How does a small helical protein hold a surface that is greasy in the middle and acidic around the edge? The target is TsaE, the tRNA threonylcarbamoyladenosine biosynthesis protein from Flavobacteriales, an ATPase that helps bacteria make a modified base in tRNA. On the stretch of its surface considered here, F88, F91 and F116 offer aromatic, water-shy faces, while D87, D92, E96, E97 and E119 bring negative charge. A binder has to satisfy both, side by side.

Target sequence: MKRYKIKNLDELQAFVKKHKAQFDTPNCFAFKGEMGSGKTTLIQLLLKSFGVNDLQGSPTYAIVNQYYNDSTHKEYYHLDCYRIKNDFEAFDLGLEELFNEKKTIFIEWPEKVMQFLPEETVWITIHHESDDTRTIDIAYEY

The binder is a minibinder of 78 residues. Its helix 1 and helix 4 supply the side chains that meet the target.

Starting binder sequence: SLEERIARLLEEQERWLRRRGYSEEDVSTQMRVLRSYAAEGGPPPLSEREAERIRKKGSERFWGLVELFAALAARRAQ

Every structure and every effect below is computed by a prediction model, and none has been confirmed by experiment. Each mutant is compared with the working design, the best binder so far, which at first is the starting sequence.

Take the mutant R5->E, R8->Q, E67->Y. In the working design, the binder's R5 forms salt bridges with the target's E96 and E97, packs against F91 and hydrogen-bonds to F91's backbone. R8 forms a salt bridge with E97, and E67 sits near D87, a like charge. Claim: this mutant is a better binder than the working design. Agree or disagree?

Disagree; it is predicted to bind far worse, and the working design stays as it is. The model finds no placement it trusts, so there are no new contacts to read. A plausible reason is charge: two positive side chains facing acids are gone, one replaced by a negative one. The three edits cannot be separated here.

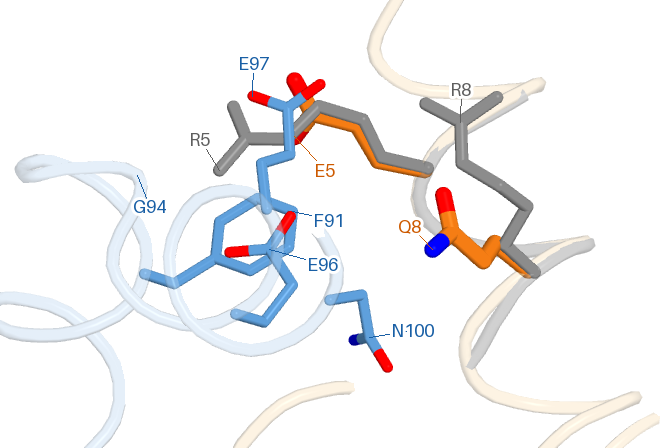
The edits R5->E and R8->Q laid onto the earlier design's pose, with old side chains in gray, new ones in orange and the target's F91, G94, E96, E97 and N100 in blue. Each close-up shows one of several predicted models, with close polar atoms joined by dashes; the text goes by what most predictions agree on, which may be fewer bonds.

Next, E12->W with G64->N. The binder's E12, on helix 1, only grazes the target's N100; G64, on helix 4, only grazes D87 and Q115. Is the interaction with the target likely to be reinforced by this pair?

Yes, likely reinforced, and both edits are carried forward. W12 now packs against E96 and N100, while N64 touches little more than the glycine did. Some contacts elsewhere are lost, including that of the binder's L65 with Q115. The larger surface of W12 may explain the gain, though the edits came as a pair.

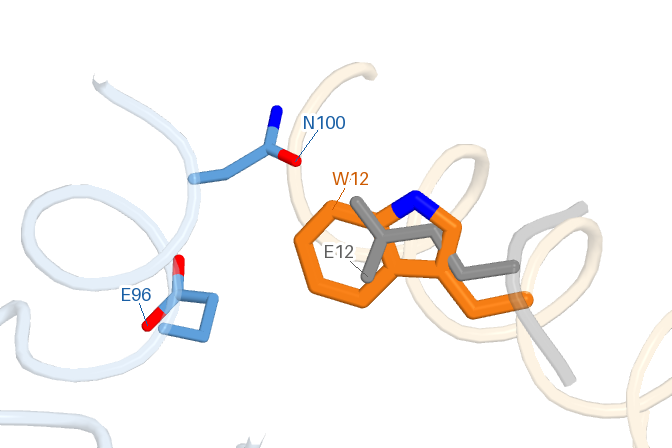
The edit E12->W beside the target's E96 and N100.

Now L2->A, R20->M and R75->M. In the working design the binder's L2 packs on F91, R20 forms a salt bridge with E119, and R75 packs on F88 while forming a salt bridge with D92. Does this mutant weaken or strengthen the association of the binder with the target?

It weakens it, by prediction, and the working design is kept. The predicted complex is too uncertain to give contacts. Two positive charges near acids and some greasy bulk disappear together, which may be the cause, but the loss cannot be divided among them.

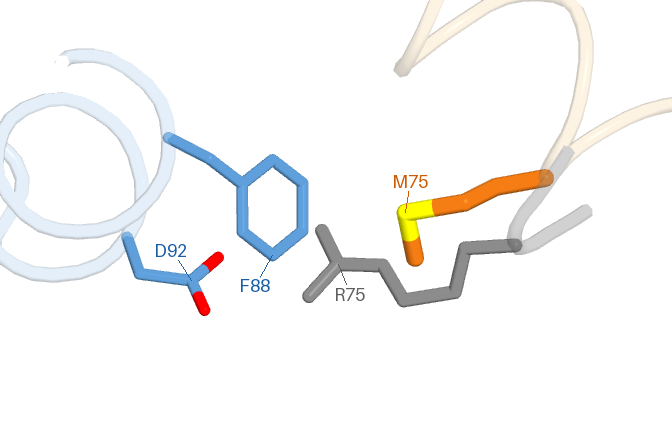
The edit R75->M beside the target's F88 and D92.

Consider R5->H with R75->Y. R5 still reaches E96, E97 and F91, and R75 still pairs with D92 and rests on F88. Claim: the mutant binds better than the working design. Agree or disagree?

Disagree; it is expected to bind far worse, and neither edit is kept. No reliable pose emerges. Histidine is usually mostly uncharged at neutral pH and tyrosine is neutral, so both positions probably lose their attraction to the neighbouring acids.

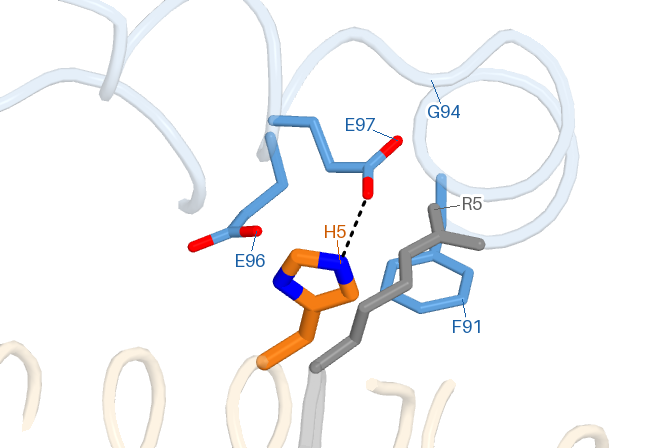
The edit R5->H beside the target's F91, G94, E96 and E97.

What of R5->L with L68->Y? R5 has the contacts just described. The binder's L68, on helix 4, packs among the target's D87, F88, F91 and F116. Is the interaction likely to be reinforced?

No, likely undermined, and by a large margin; the working design stands. The model cannot place this binder with confidence. Leucine could still suit F91 but offers nothing to E96 and E97, and tyrosine brings a polar hydroxyl to a largely greasy pocket. Either could matter.

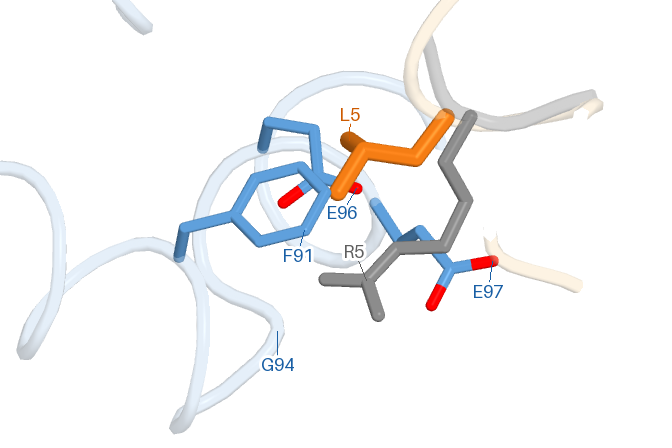
The edit R5->L laid onto the earlier design's pose, near the target's F91, G94, E96 and E97.

A gentler-looking change at the same place is R5->K, here joined by R75->S. R5 engages the two glutamates and F91; R75 engages D92 and F88. Does the mutant weaken or strengthen the association?

It weakens it greatly, according to the model, and the working design is unchanged. Again there is no dependable pose. Lysine keeps the positive charge but has a smaller, less versatile polar group than arginine, while serine gives up both charge and length at 75. Which edit costs more is unknown.

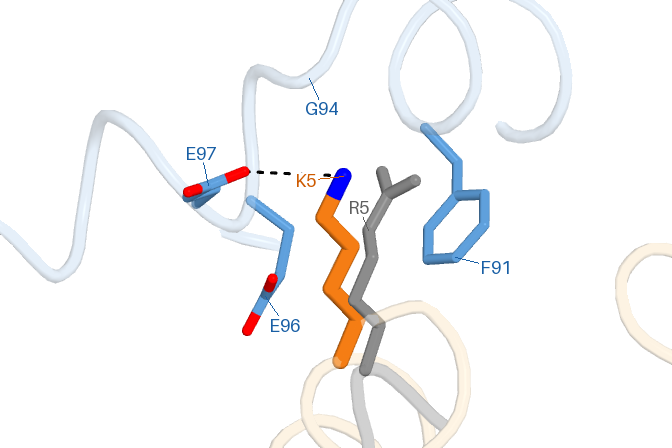
The edit R5->K beside the target's F91, G94, E96 and E97.

Now a single edit, R5->E, with everything else as in the working design. R5 forms salt bridges with E96 and E97 and contacts both the side chain and the backbone of F91. Claim: the mutant is the better binder. Agree or disagree?

Disagree; it is predicted to bind far worse, and R5 stays. The pose is once more unreliable, but this time the loss belongs to one edit. The likely reason is repulsion: a glutamate would face two glutamates.

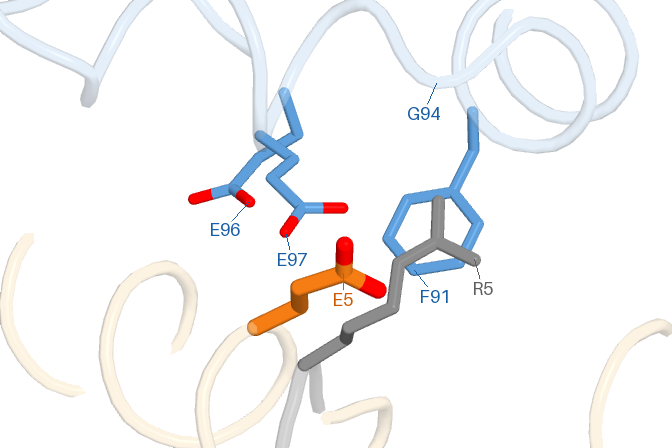
The edit R5->E beside the target's F91, G94, E96 and E97.

Turn to R19->A with L68->F. The binder's R19, on helix 1, packs on E119 and forms a salt bridge with it; L68 lies against D87, F88, F91 and F116. Is the interaction with the target likely to be reinforced?

Yes, likely reinforced, and both edits join the working design. A19 still packs on E119, and F68 touches the same four residues as the leucine did. Nearby, the binder's R15 now forms a salt bridge with E119, W16 packs on it, and R20 hydrogen-bonds to the backbone of Y142; L72 loses its contact with F91. An aromatic ring among the target's phenylalanines is a reasonable explanation, but R19->A may contribute as well.

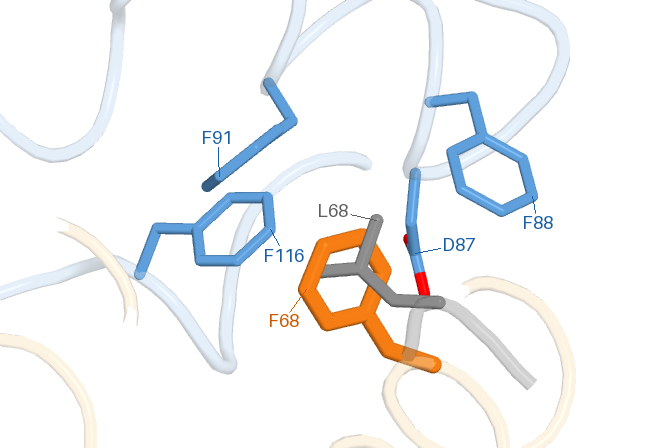
The edit L68->F beside the target's D87, F88, F91 and F116.

The next mutant combines L9->I, F68->H and L72->S. The binder's L9 packs on F91, E96 and F116, F68 fills the pocket just described, and L72 packs on F88. Does this weaken or strengthen the association?

It weakens it greatly, by prediction, and none of the three is kept. The model settles on no credible pose. Histidine and serine are more polar than the residues they replace, a probable handicap against phenylalanines, though L9->I changes too.

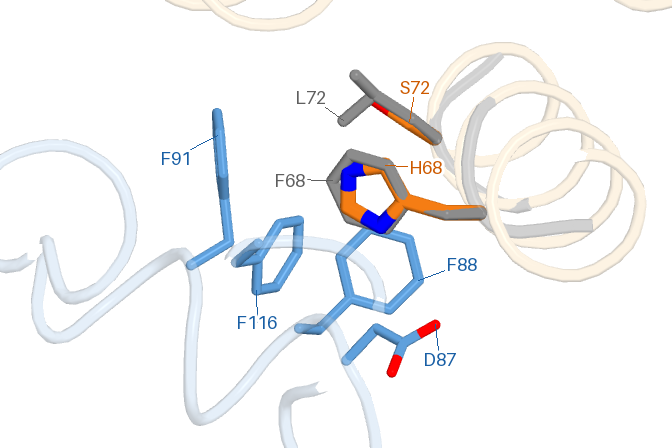
The edits F68->H and L72->S laid onto the earlier design's pose, near the target's D87, F88, F91 and F116.

Here R5->L returns, now with A19->S. R5 packs on F91 and E97, forms a salt bridge with E96 and hydrogen-bonds to the backbone of F91; A19 packs on E119. Claim: this mutant outdoes the working design. Agree or disagree?

Disagree; it is modelled as binding far worse, and the working design remains. No trustworthy contacts can be listed. Losing the positive charge at position 5 is the likelier cause, since alanine to serine is a small change, but the pair leaves that unproven.

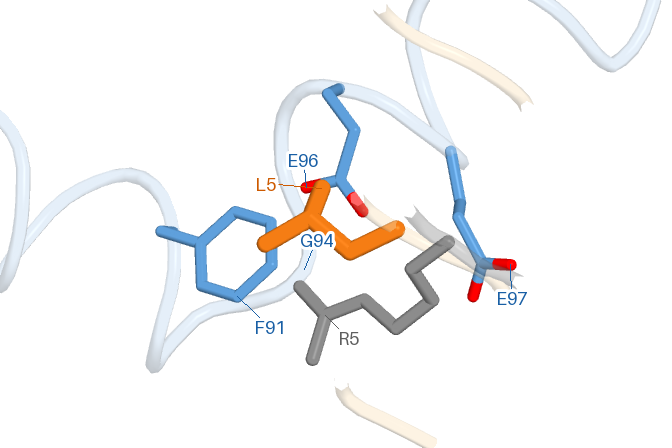
The edit R5->L laid onto the earlier design's pose, near the target's F91, G94, E96 and E97.

Consider F68->I with L72->N. F68 packs on D87, F88, F91 and F116; its helix 4 neighbour L72 packs on F88. Is the interaction likely to be reinforced?

No, likely undermined, and severely; both edits are dropped. I68 still touches all four residues, but N72 only brushes F88. The binder's N64 gains a hydrogen bond to D87, while R15, W16 and A19 lose their contacts with E119. Isoleucine lacks an aromatic ring and asparagine is polar, so the greasy contact is probably poorer, even where the list of neighbours is unchanged.

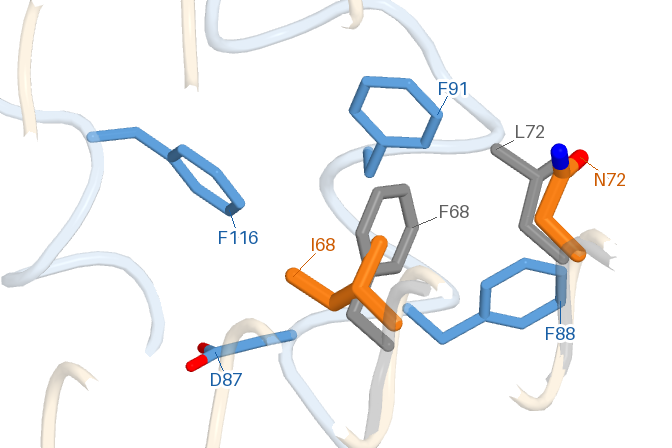
The edits F68->I and L72->N, with the old binder laid onto the new pose, near the target's D87, F88, F91 and F116.

Now R5->N with E60->L. R5 holds E96, E97 and F91 as before, and the binder's E60, on helix 4, packs on M114. Does the mutant weaken or strengthen the association?

It weakens it greatly in the prediction, and the working design is unchanged. The pose is not reliable. Asparagine is polar but shorter and uncharged, so it probably cannot replace arginine beside the glutamates; the share due to E60->L is unknown.

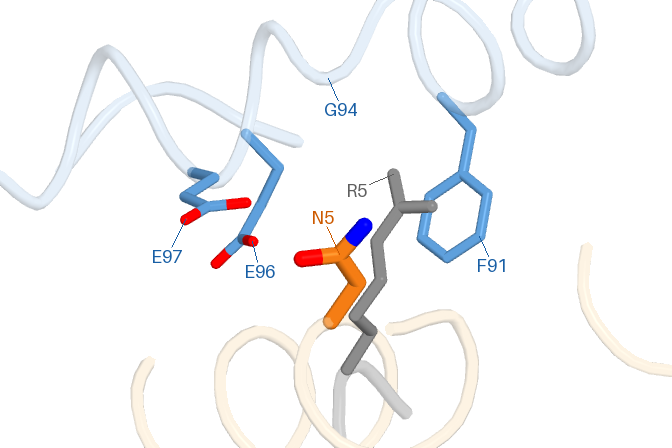
The edit R5->N beside the target's F91, G94, E96 and E97.

Another single edit: W12->Y. In the working design W12 packs on the target's E96 and N100. Claim: the tyrosine mutant is a better binder. Agree or disagree?

Disagree; it is predicted to be about equal, and W12 is kept. Y12 packs on N100 but no longer on E96. Elsewhere L9 loses F91, E60 loses M114, and R75 loses its salt bridge with D92. Those losses would suggest weaker binding, so the contacts do not explain the even result.

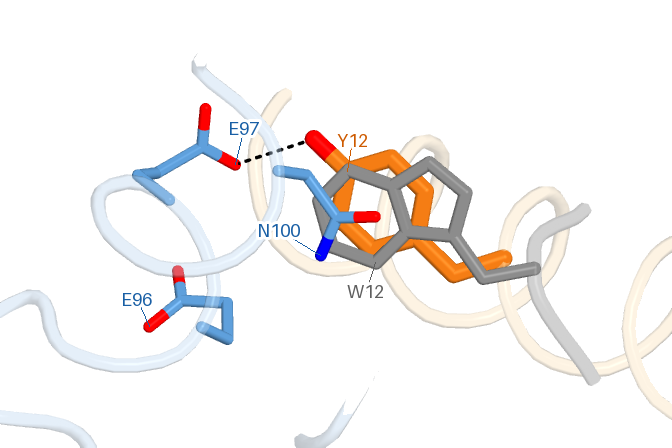
The edit W12->Y beside the target's E96, E97 and N100.

Next, N64->S with F68->G. N64 packs on Q115, and F68 sits among D87, F88, F91 and F116. Is the interaction with the target likely to be reinforced?

No, likely undermined, by a wide margin, and neither edit is kept. The binder shifts on the target. G68 scarcely meets F88, and S64 packs on N86 instead. The binder's R61 gains a salt bridge with D87, and L65 and F69 now pack on F88, but L2 loses F91, R8 loses its salt bridge with E97, and L9 loses E96. Glycine has no side chain to fill the pocket, which probably matters most.

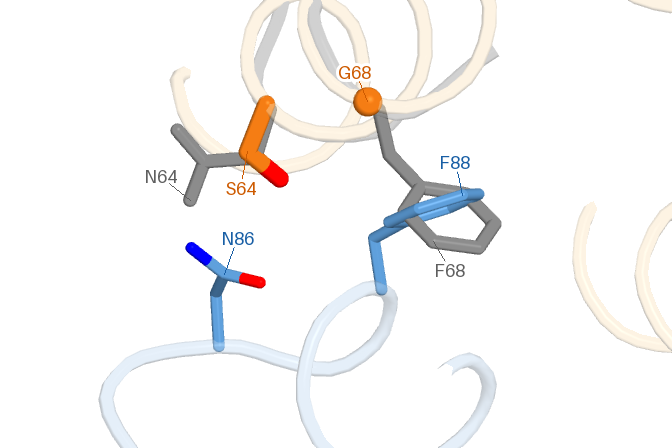
The edits F68->G and N64->S, with the old binder laid onto the new pose, near the target's N86 and F88.

Return to position 12, with W12->Q alone. W12 packs on E96 and N100. Does this edit weaken or strengthen the association?

It strengthens it, by prediction, and Q12 enters the working design. Its side chain hydrogen-bonds to N100 and to the backbone of F116, and it packs on P118. The likely reason is polarity: glutamine can hydrogen-bond where tryptophan offered mostly surface.

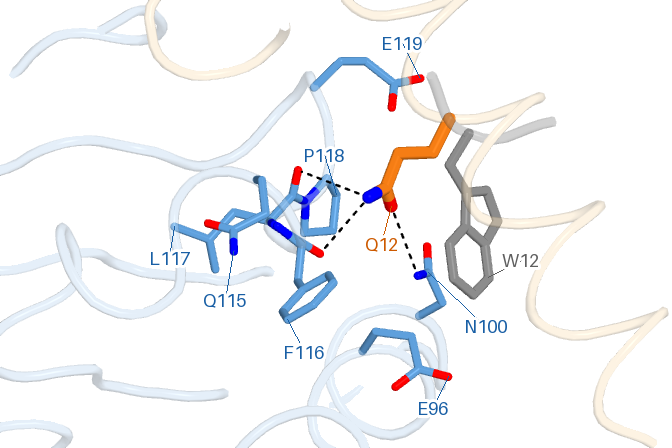
The edit W12->Q beside the target's E96, N100, Q115, F116, L117, P118 and E119.

Finally, S28->E, E67->K and A71->S. The binder's S28, on helix 2, and E67, on helix 4, have no steady contact with the target; A71 packs on F88. Claim: this mutant is a better binder than the working design. Agree or disagree?

Agree; it is expected to bind better, and all three edits are carried forward. E28 still makes no steady contact, K67 only grazes D87, and S71 still packs on F88. A positive charge near D87 is a plausible help, but the contacts hardly change and do not fully account for the gain.

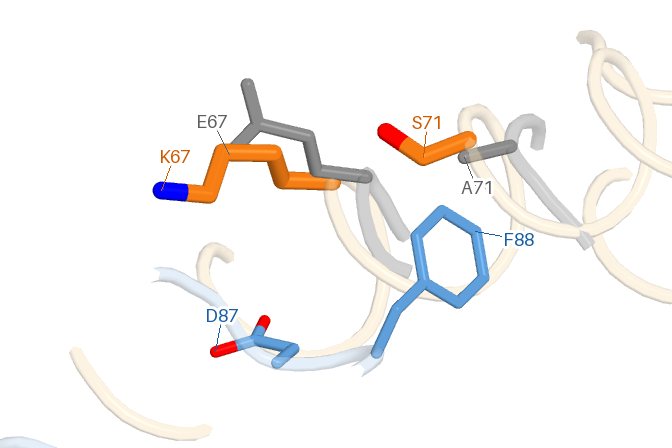
The edits A71->S and E67->K beside the target's D87 and F88.

This last mutant is the best design overall, and it is predicted to bind far better than the starting sequence.

Final binder sequence: SLEERIARLLEQQERWLRARGYSEEDVETQMRVLRSYAAEGGPPPLSEREAERIRKKGSERFWNLVKFFASLAARRAQ

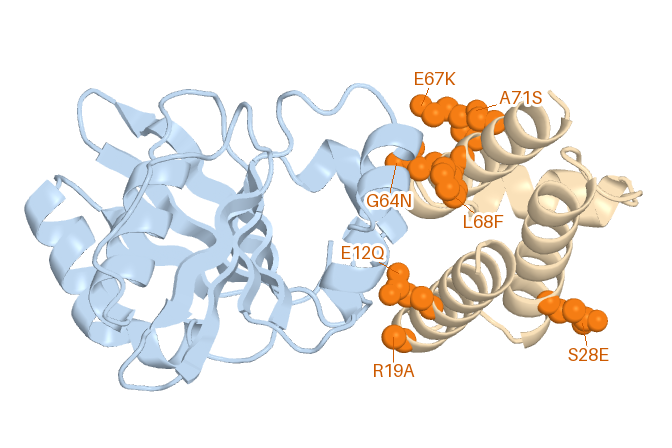
The whole final complex, with the target in pale blue, the binder in pale orange and the side chains that differ from the start as orange spheres.

What, then, does this target want from a binder? The predictions favor arginine at position 5, beside E96, E97 and F91. Every replacement tried there, whether lysine, histidine, asparagine, leucine or glutamate, comes with a large predicted loss, though only glutamate was tested alone. They also favor a greasy side chain at position 68, facing F88, F91 and F116. Leucine serves and phenylalanine appears in the better design, while tyrosine, histidine, isoleucine and glycine all sit in much poorer mutants, always with other edits. Position 72 seems to want leucine against F88, since serine and asparagine fare badly, again in company. Position 12 is more tolerant: tryptophan and tyrosine come out about equal, and glutamine, which can hydrogen-bond to N100 and the backbone of F116, does better. At position 75, arginine beside D92 and F88 looks worth keeping, but its neutral replacements were never isolated. What to avoid is negative charge facing E96 and E97, and, more tentatively, polar or missing side chains against the phenylalanines.